# A nanobody against the helix and strand surface of an Smr domain-containing protein

The surface covered by this nanobody took in the side of a helix, a neighboring strand and the C-terminal tail of its target, an Smr domain-containing protein from Actinomycetota. Much of it was hydrophobic, with acidic side chains among the nonpolar ones. All structures and binding outcomes here were computed, and none was measured.

Target sequence: MSEISNKFVVVTITNEDAKVWATGTEKGSKPEKIHVPERHKHLHIKNGPNDHLNKHEDTLTLKFYEEIAESISAASEILLIGHGTGKASSMVHFVQYLERKHPDLGKKIVDALDENLNAMTEPQILALARNWFDHRLV

Starting nanobody: EVQLVESGGGLVQPGRSLTLSCAASGSIGSLDYLGWYRQAPGKQRELVAAIFISRAMYADSVKGRFTISRDNAKNSIYLQMNSLRPEDTALYYCARLKRASGSEPYWGQGTQVTVSS

Co-folded model of the target and the binder:
Amino acid sequence: MSEISNKFVVVTITNEDAKVWATGTEKGSKPEKIHVPERHKHLHIKNGPNDHLNKHEDTLTLKFYEEIAESISAASEILLIGHGTGKASSMVHFVQYLERKHPDLGKKIVDALDENLNAMTEPQILALARNWFDHRLV
Amino acid sequence: EVQLVESGGGLVQPGRSLTLSCAASGSIGSLDYLGWYRQAPGKQRELVAAIFISRAMYADSVKGRFTISRDNAKNSIYLQMNSLRPEDTALYYCARLKRASGSEPYWGQGTQVTVSS
């Protein structure tokens, strides 16, 4: 839970989860972990008008993005880290979501790093973020 | 191969406006840091404006007169230049800016803007 204004917040995002460091990047800092909600197998069956079934696929993804947005709502600056920068990237889709639904947060994204998160530990992610902060440009 | 092609430069009178365009022939990532630089003869190249996602930044000398914008569907960025002054005379370059994480800078060939009576 992040309650501190003027915070540099780090977010990793994948297709399945996100990690949010809202309280700092010092060694040993632990992230809030956010997961995409599990889809029940029976929810793949579409019945009748789209109103009660519409957005089920989008609804789980939107809930995930919204939970991340809530977790970072008090940030002053946001560093995103994800895998890939193409149209299929979860990081790109999350940015598009913020631009639509939370433009105030979208303006706080100061950089987006393309990293192979599967090859990184949490300490390595924090070290990357500290290095970015120390050598940031523009 | 990605190429940046600037256009829209020319000779204009002080107080007038120009719009510069920069089109990419290849893919520019939606998360690329993009900008406009300019270089007047005998001076160092200087950053004029940069855009990242929806965050725009400007040199103090152009703030309030120039506006950078981005159209991801067209792989393009633009620089709207209003209230032009003789000191804005320069070769204007579109660039993908170097980030700390290792992307090489990538420059266009530039488009000349000359502000003169």
């Amino acid at each position: 839970m992040s309650e501190i204004s003027n915070k540099f917040v780090v977010v990793t995002i994948t297709n399945e989860d996100a990690k949010v460091w809202a309280t700092g990047t010092e060694k040993g800092s632990k992230p809030e972990k956010i997961h995409v909600p599990e889809r029940h197998k029976h929810l793949h069956i579409k019945n009748g008008p789209n109103d009660h079934l519409n957005k089920h696929e989008d609804t789980l993804t939107l809930k995930f993005y919204e939970e991340i947005a809530e977790s970072i709502s008090a940030a002053s600056e946001i560093l995103l880290i994800g895998h890939g920068t193409g149209k299929a990237s979860s990081m790109v889709h999350f940015v598009q979501y913020l631009e639509r639904k939370h433009p105030d947060l979208g303006k706080k994204i100061v950089d987006a790093l393309d990293e192979n998160l599967n090859a990184m530990t949490e300490p390595q992610i924090l070290a990357l973020a500290r290095n970015w902060f120390d050598h940031r440009l523009v | 191969e990605v190429q940046l092609v600037e256009s829209g430069g020319g000779l204009v009178q002080p107080g007038r406006s120009l719009t510069l365009s920069c089109a990419a022939s290849g893919s520019i990532g939606s998360l690329d840091y993009l900008g406009w630089y300019r270089q007047a003869p005998g001076k160092q190249r200087e950053l004029v404006a940069a855009i990242f996602i929806s965050r725009a930044m400007y040199a103090d000398s152009v703030k309030g007169r120039f506006t950078i914008s981005r159209d991801n569907a067209k792989n393009s960025i633009y620089l709207q230049m209003n209230s032009l002054r003789p000191e804005d005379t320069a070769l204007y370059y579109c660039a993908r800016l170097k980030r700390a994480s290792g992307s090489e800078p990538y420059w266009g060939q530039g488009t000349q803007v000359t502000v003169s009576s």

Numbering runs sequentially along each chain and follows no antibody scheme.

In the starting model, Leu31 of CDR1 rested against target Thr85, Met91, Val92 and Ala112, while Phe52 of CDR2 covered the target stretch from Ile109 to Ala112. In CDR3, Arg99 made a salt bridge with target Asp111 and a hydrogen bond to the backbone of target Ala112. Each variant was compared with its parent sequence, meaning the best design up to that point.

## CDR2 and its neighbors on the helix and strand

With arginine in place of Tyr33, tyrosine in place of Phe52 and aspartate in place of Arg55, predicted binding was greatly reduced. Tyr33 had leaned on target Val138 and Arg55 on target Val110, on either side of the Phe52 contacts. Added polarity may have suited these nonpolar partners poorly, but the variant had no reliable pose, and no single substitution could be blamed.

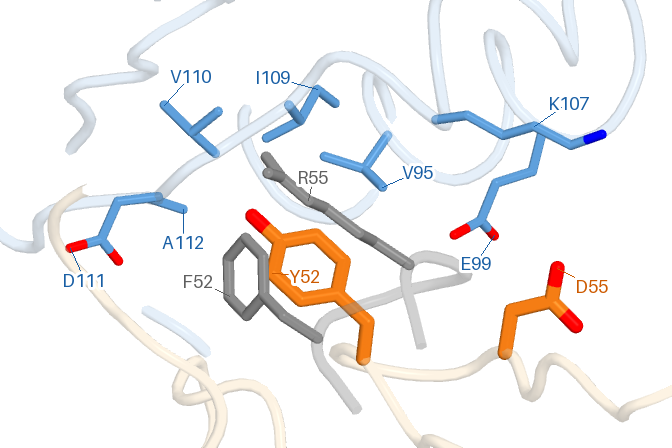
Tyrosine in place of Phe52 and aspartate in place of Arg55, with old side chains gray, new ones orange and target residues, including Ile109 to Ala112, blue. These views use one predicted model apiece and draw its polar contacts as dashes; the discussion ignores those that don't recur across predictions.

Once tyrosine was introduced in place of Met57, the modelled interaction stayed about the same. Methionine had packed against target Val138, whereas tyrosine only grazed target Val110, and binder Arg99 lost its hydrogen bond to target Ala112. Those losses apparently cost little, but the parent sequence was kept.

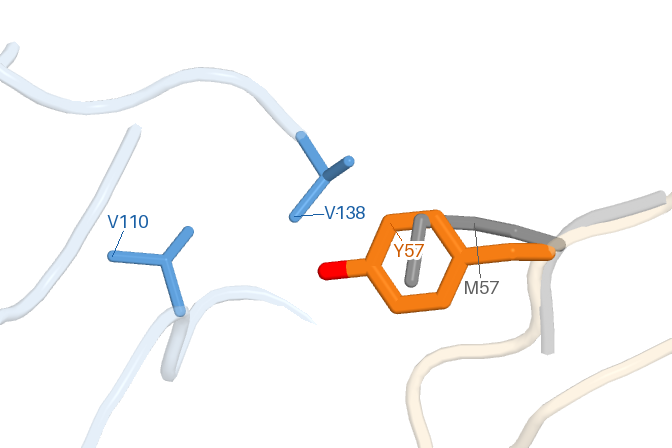
Tyrosine in place of Met57, with target Val110 and Val138.

For serine in place of both Ile53 and Arg99, computed binding deteriorated relative to the parent sequence. Ile53 had touched target Val95, Glu99 and Ile109. Serine probably could replace neither that packing nor the arginine's salt bridge, although the model was too uncertain to show this.

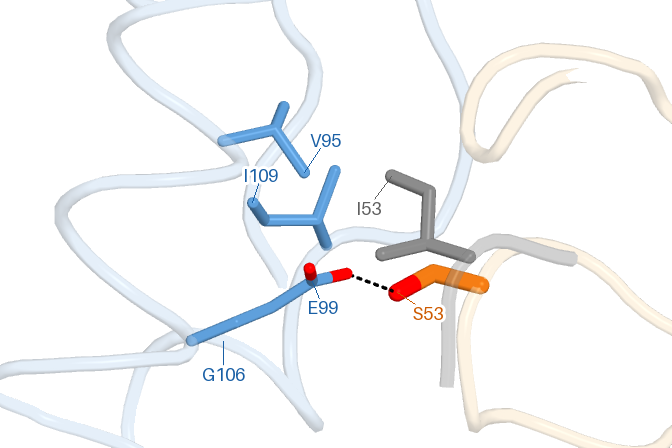
Serine in place of Ile53, with target Val95, Glu99, Gly106 and Ile109.

The variant with tryptophan in place of Tyr33 and valine in place of Phe52 was predicted to bind less favorably than the parent sequence. No dependable pose emerged. Valine may have covered too little of the target strand, or tryptophan may have crowded the tail.

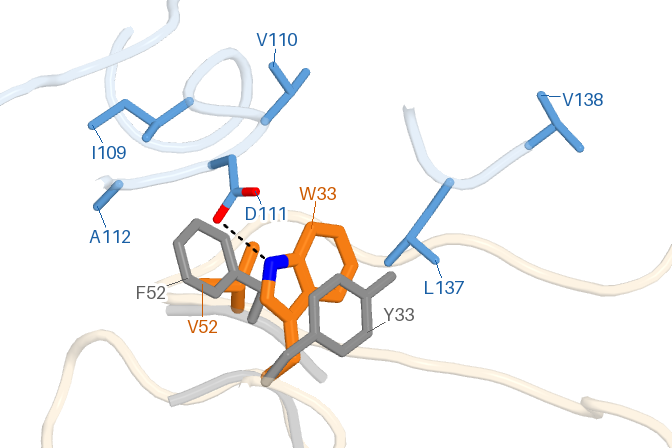
Tryptophan in place of Tyr33 and valine in place of Phe52, with target Ile109 to Ala112, Leu137 and Val138.

Predicted binding fell with arginine in place of Ser54. The serine had just brushed target Glu99, Gly106 and Lys107. A long cationic side chain might have been cramped there or repelled by the lysine, but its placement was unresolved.

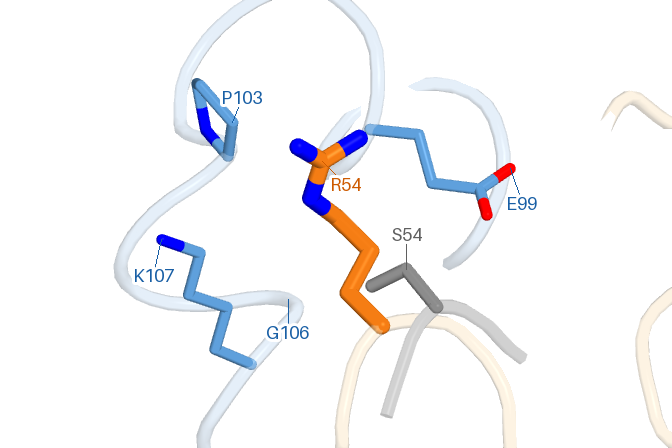
Arginine in place of Ser54, with target Glu99, Pro103, Gly106 and Lys107.

Once methionine stood in place of Tyr33 and valine in place of Arg55, the computed interaction weakened. The original residues had both met target valines, yet these hydrophobic replacements gave no trustworthy pose. Matching a nonpolar partner was apparently not enough.

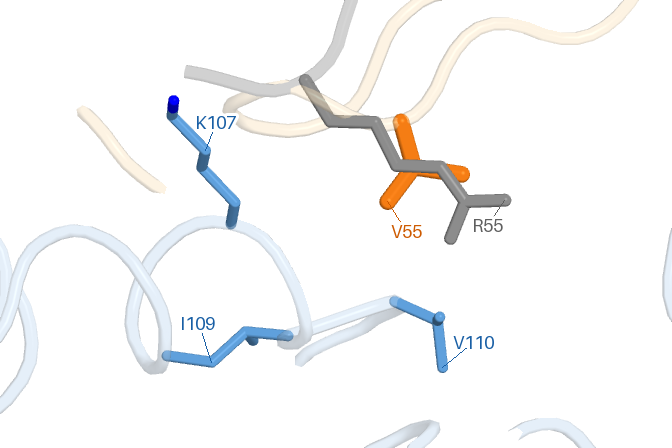
Valine in place of Arg55, with target Lys107, Ile109 and Val110.

For proline in place of Phe52 and arginine in place of Ser101, expected binding deteriorated. Ser101 had made no lasting contact, so losing the aromatic ring and constraining the CDR2 backbone seemed the likelier cause. The substitutions were not separated, however, and the complex could not be modelled with confidence.

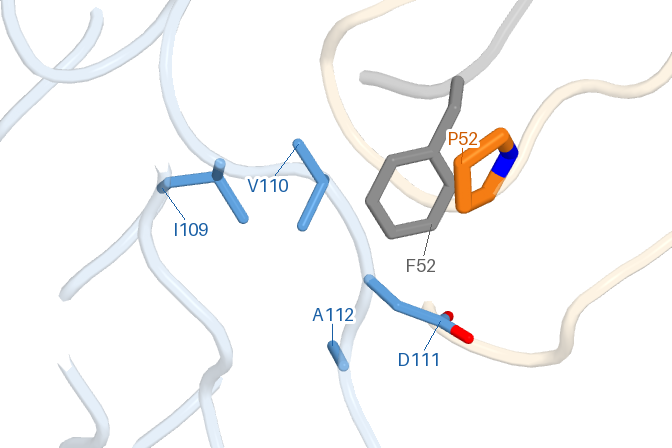
Proline in place of Phe52, with target Ile109 to Ala112.

The variant with glycine in place of Ile53 was predicted to bind far less favorably than the parent sequence. Glycine left no side chain to meet target Val95, Glu99 and Ile109, and may also have loosened the loop. No clear binding mode was found.

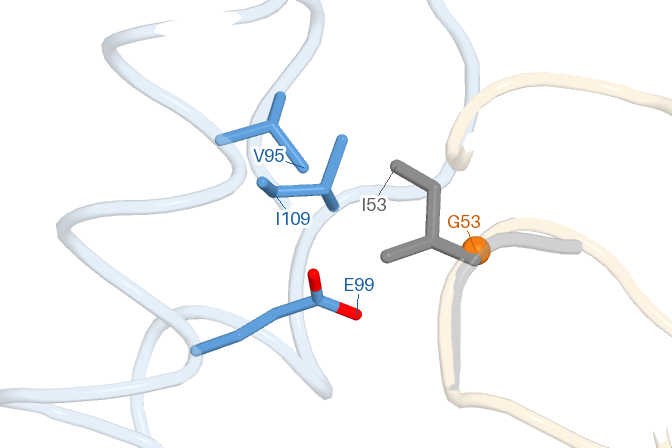
Glycine in place of Ile53, laid onto the parent's pose, with target Val95, Glu99 and Ile109.

With phenylalanine in place of Leu31 and histidine in place of Ile53, modelled binding was reduced. Both aliphatic residues had lain against the target helix. Rigid rings perhaps fitted it less well, though the pose was too doubtful to tell.

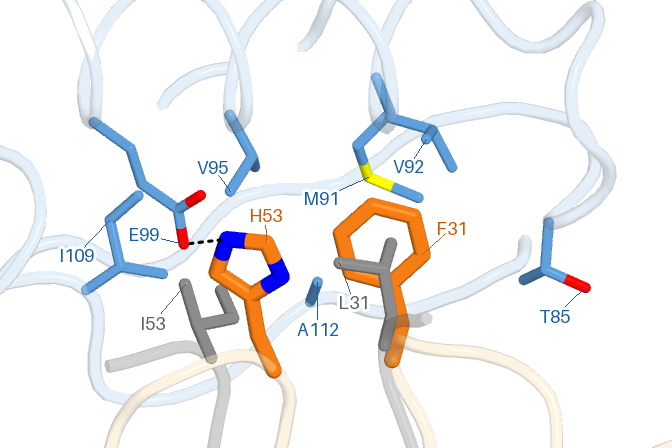
Phenylalanine in place of Leu31 and histidine in place of Ile53, with target residues including Met91, Val92, Val95 and Glu99.

Once arginine was introduced in place of Ile53, the predicted interaction strengthened. Where isoleucine had simply rested against target Glu99, arginine formed a salt bridge with it and donated a hydrogen bond to the backbone of target Gly106. Its long stem and charged tip plausibly suited this mixed surface, a combination that serine, glycine and largely neutral histidine lacked. Elsewhere, binder Asp32 gained a hydrogen bond to target Thr85, and binder Leu47 and Met57 settled against target Leu137. This variant became the parent sequence.

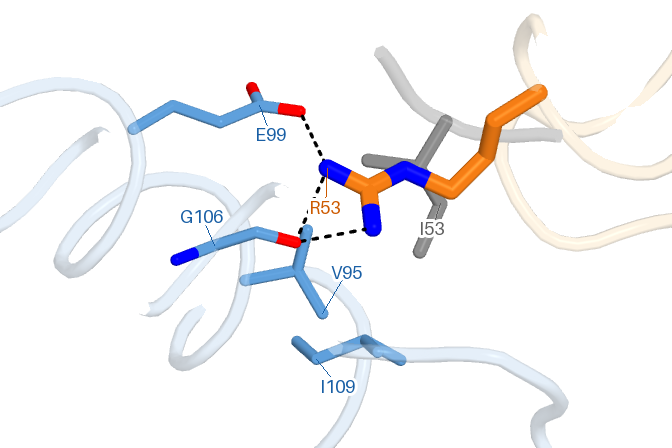
Arginine in place of Ile53, with target Val95, Glu99, Gly106 and Ile109.

For asparagine in place of Tyr33 and tyrosine in place of Arg55, computed binding improved. In the parent, Tyr33 had shifted onto target Asp111, and asparagine kept that packing while adding a hydrogen bond. Tyr55 stayed against target Val110 and hydrogen-bonded to target Glu77, where Arg55 had by then formed a salt bridge. Binder Tyr58 gained a main-chain hydrogen bond with target Val138, while binder Asp32 lost its bond to target Thr85. Either substitution could have supplied the gain, and both were carried forward.

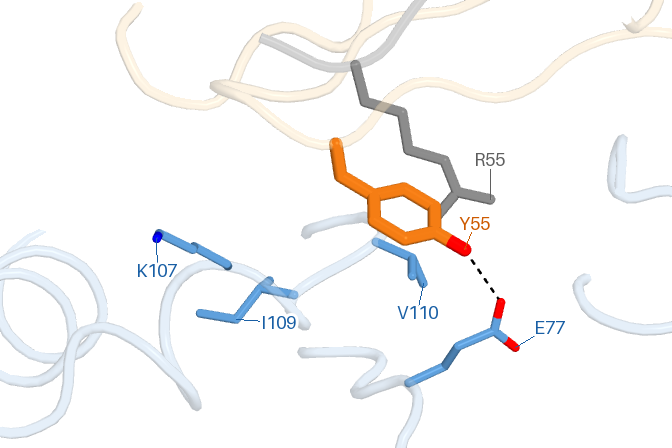
Tyrosine in place of Arg55, with target Glu77, Lys107, Ile109 and Val110.

The variant with tyrosine in place of Asn33, tryptophan in place of Phe52 and asparagine in place of Arg53 was computed to bind far less favorably. It replaced the residues bonded to target Asp111 and Glu99 and enlarged the ring over the strand. Any of these might have hurt, and there was no credible pose to inspect.

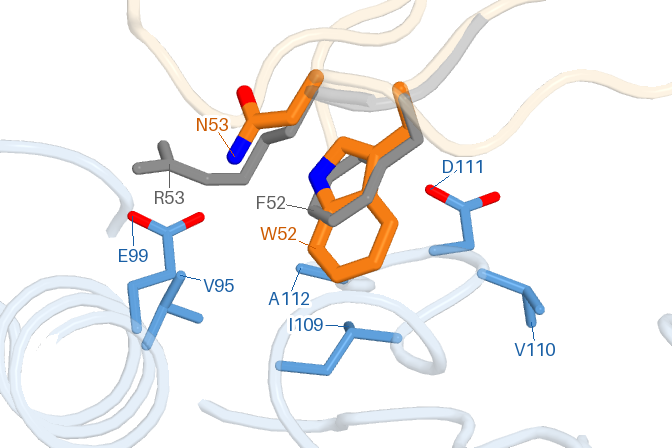
Tryptophan in place of Phe52 and asparagine in place of Arg53, laid onto the parent's pose, with target Val95, Glu99 and Ile109 to Ala112.

## CDR3, the strand and the target's tail

Predicted binding was reduced with serine in place of Arg99. In this parent the arginine only skimmed target Ala112 and Leu113, and serine made no stable contact. Such light contacts hardly explained the loss, though positive charge near the acidic strand may have mattered.

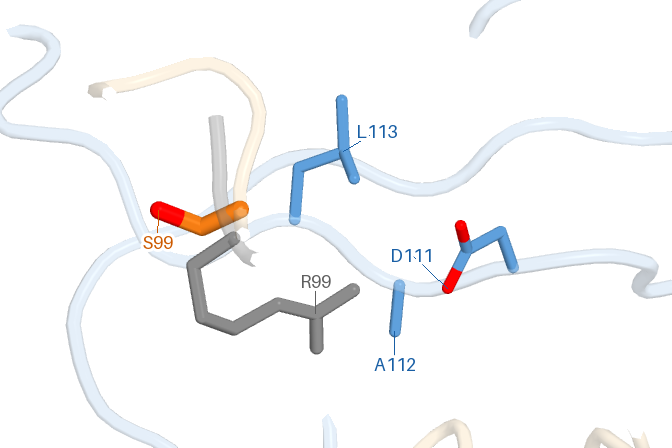
Serine in place of Arg99, with target Asp111, Ala112 and Leu113.

Once leucine stood in place of Phe52 and phenylalanine in place of Ala100, the modelled interaction weakened sharply. Ala100 had sat against target Leu128, possibly with no room for a ring, while leucine may have covered the strand less fully than Phe52. An uncertain pose left both explanations open.

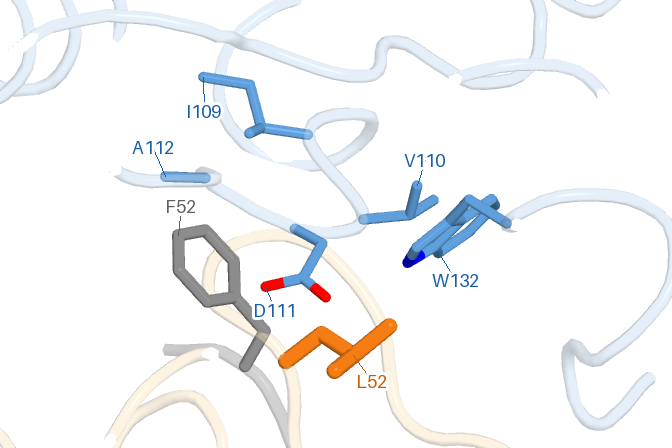
Leucine in place of Phe52, laid onto the parent's pose, with target Ile109 to Ala112 and Trp132.

For serine in place of both Asn33 and Arg99, with asparagine in place of Ser101, computed binding deteriorated greatly. Ser33 kept the hydrogen bond to target Asp111 but lost the packing. Ser99 only grazed target Asp111, Leu113 and Trp132, and Asn101 brushed target Glu115, where Ser101 had also reached target Asp114. The drop exceeded that for Ser99 alone, suggesting a further cost from one or both of the other substitutions.

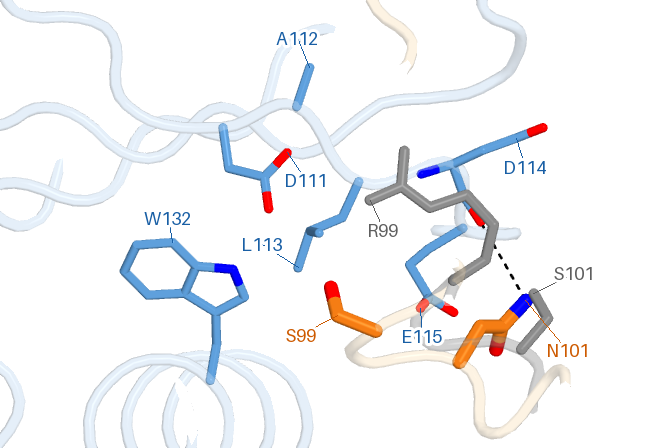
Asparagine in place of Ser101 and serine in place of Arg99, with target Asp111 to Glu115 and Trp132.

The variant with glycine in place of Ser101 was predicted to bind less favorably than the parent sequence. Faint contacts with target Asp114 and Glu115 disappeared, although binder Met57 gained packing against target Arg136 and binder Arg99 against target Leu113. Serine may have helped hold CDR3 beside the strand.

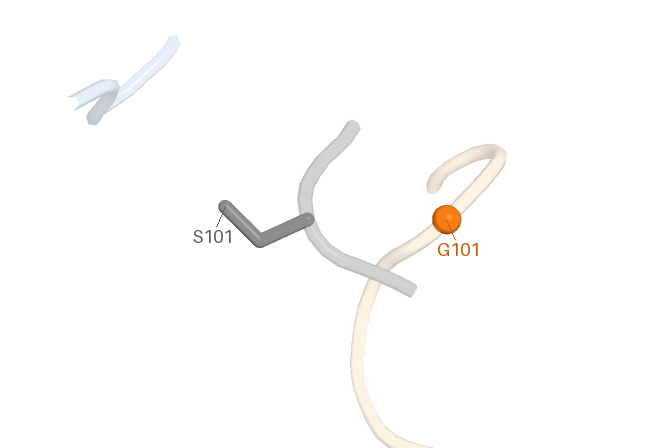
Glycine in place of Ser101, with the parent laid onto the variant's pose and no target residue near enough to draw.

With tryptophan in place of Tyr58, expected binding fell. The main-chain hydrogen bond with target Val138 gave way to glancing contacts with target Leu137 and Val138. The larger ring probably acted indirectly, by shifting the binder's backbone.

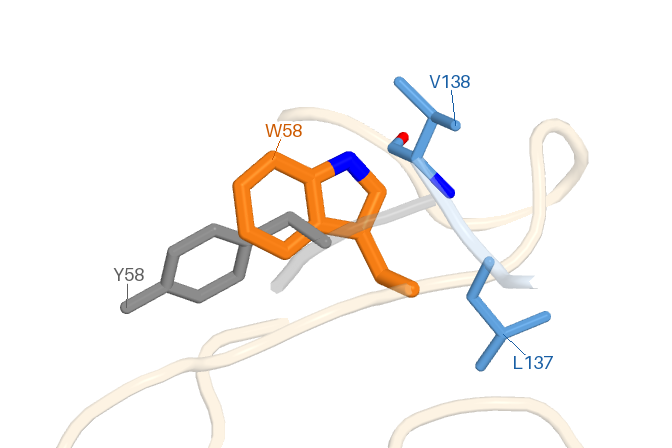
Tryptophan in place of Tyr58, with target Leu137 and Val138.

Once threonine was introduced in place of Asn33, arginine in place of Tyr55 and glycine in place of Ala100, the predicted interaction strengthened greatly. Locally, contacts thinned: Thr33 scarcely met target Asp111, and Arg55 kept target Val110 without a bond to target Glu77. Gly100 exchanged packing against target Leu128 for light contact with target Leu113 to Glu115.

The gains lay elsewhere. Binder Arg99 formed a main-chain hydrogen bond with target Asp114, binder Arg53 bonded to the backbone of target Ile109, and binder Met57 packed against target Val138, although binder Leu47 left target Leu137. Glycine may have let CDR3 lie closer along the strand, but no variant isolated it. All three substitutions were kept.

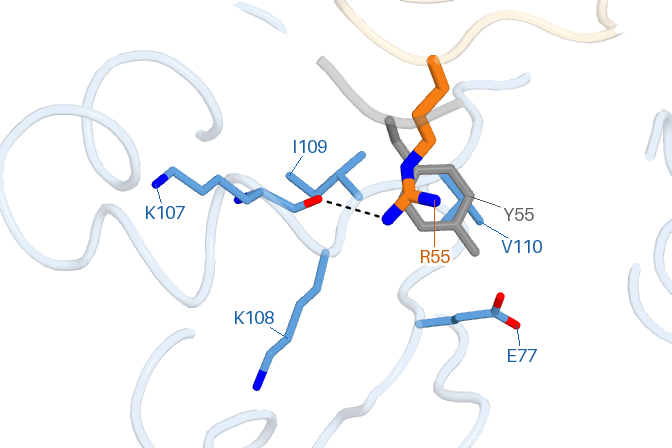
Arginine in place of Tyr55, with target Glu77 and Lys107 to Val110.

## The whole interface

That last variant was the best overall, with predicted binding far better than the start and a confidently modelled interface. It differed from the start by Thr33, Arg53 and Gly100.

Final nanobody: EVQLVESGGGLVQPGRSLTLSCAASGSIGSLDTLGWYRQAPGKQRELVAAIFRSRAMYADSVKGRFTISRDNAKNSIYLQMNSLRPEDTALYYCARLKRGSGSEPYWGQGTQVTVSS

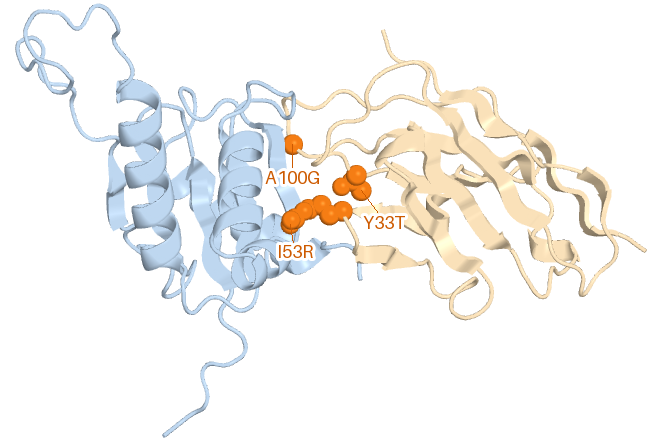
The final complex, with the target pale blue, the binder pale orange and side chains that differ from the start as orange spheres.

The predictions favored a hydrophobic center, with aliphatic Leu31 on the target helix, aromatic Phe52 over target Ile109 to Ala112, and Met57 nearby on the tail. Around it they favored long cationic side chains, with binder Arg53 paired to target Glu99 and binder Arg99 to target Asp111. They also favored small residues following Arg99 in CDR3. In the final model, binder Arg99, Ser101 and Gly102 made main-chain hydrogen bonds with target Asp114, and Ser101 also bonded to target Glu115.

Binder positions 33, 55 and 57 appeared more tolerant. The predictions argued against glycine at binder position 53 or 101, arginine at 54, tryptophan at 58 and serine at 99. Every variant that replaced Phe52 also ranked lower, although each carried other substitutions too.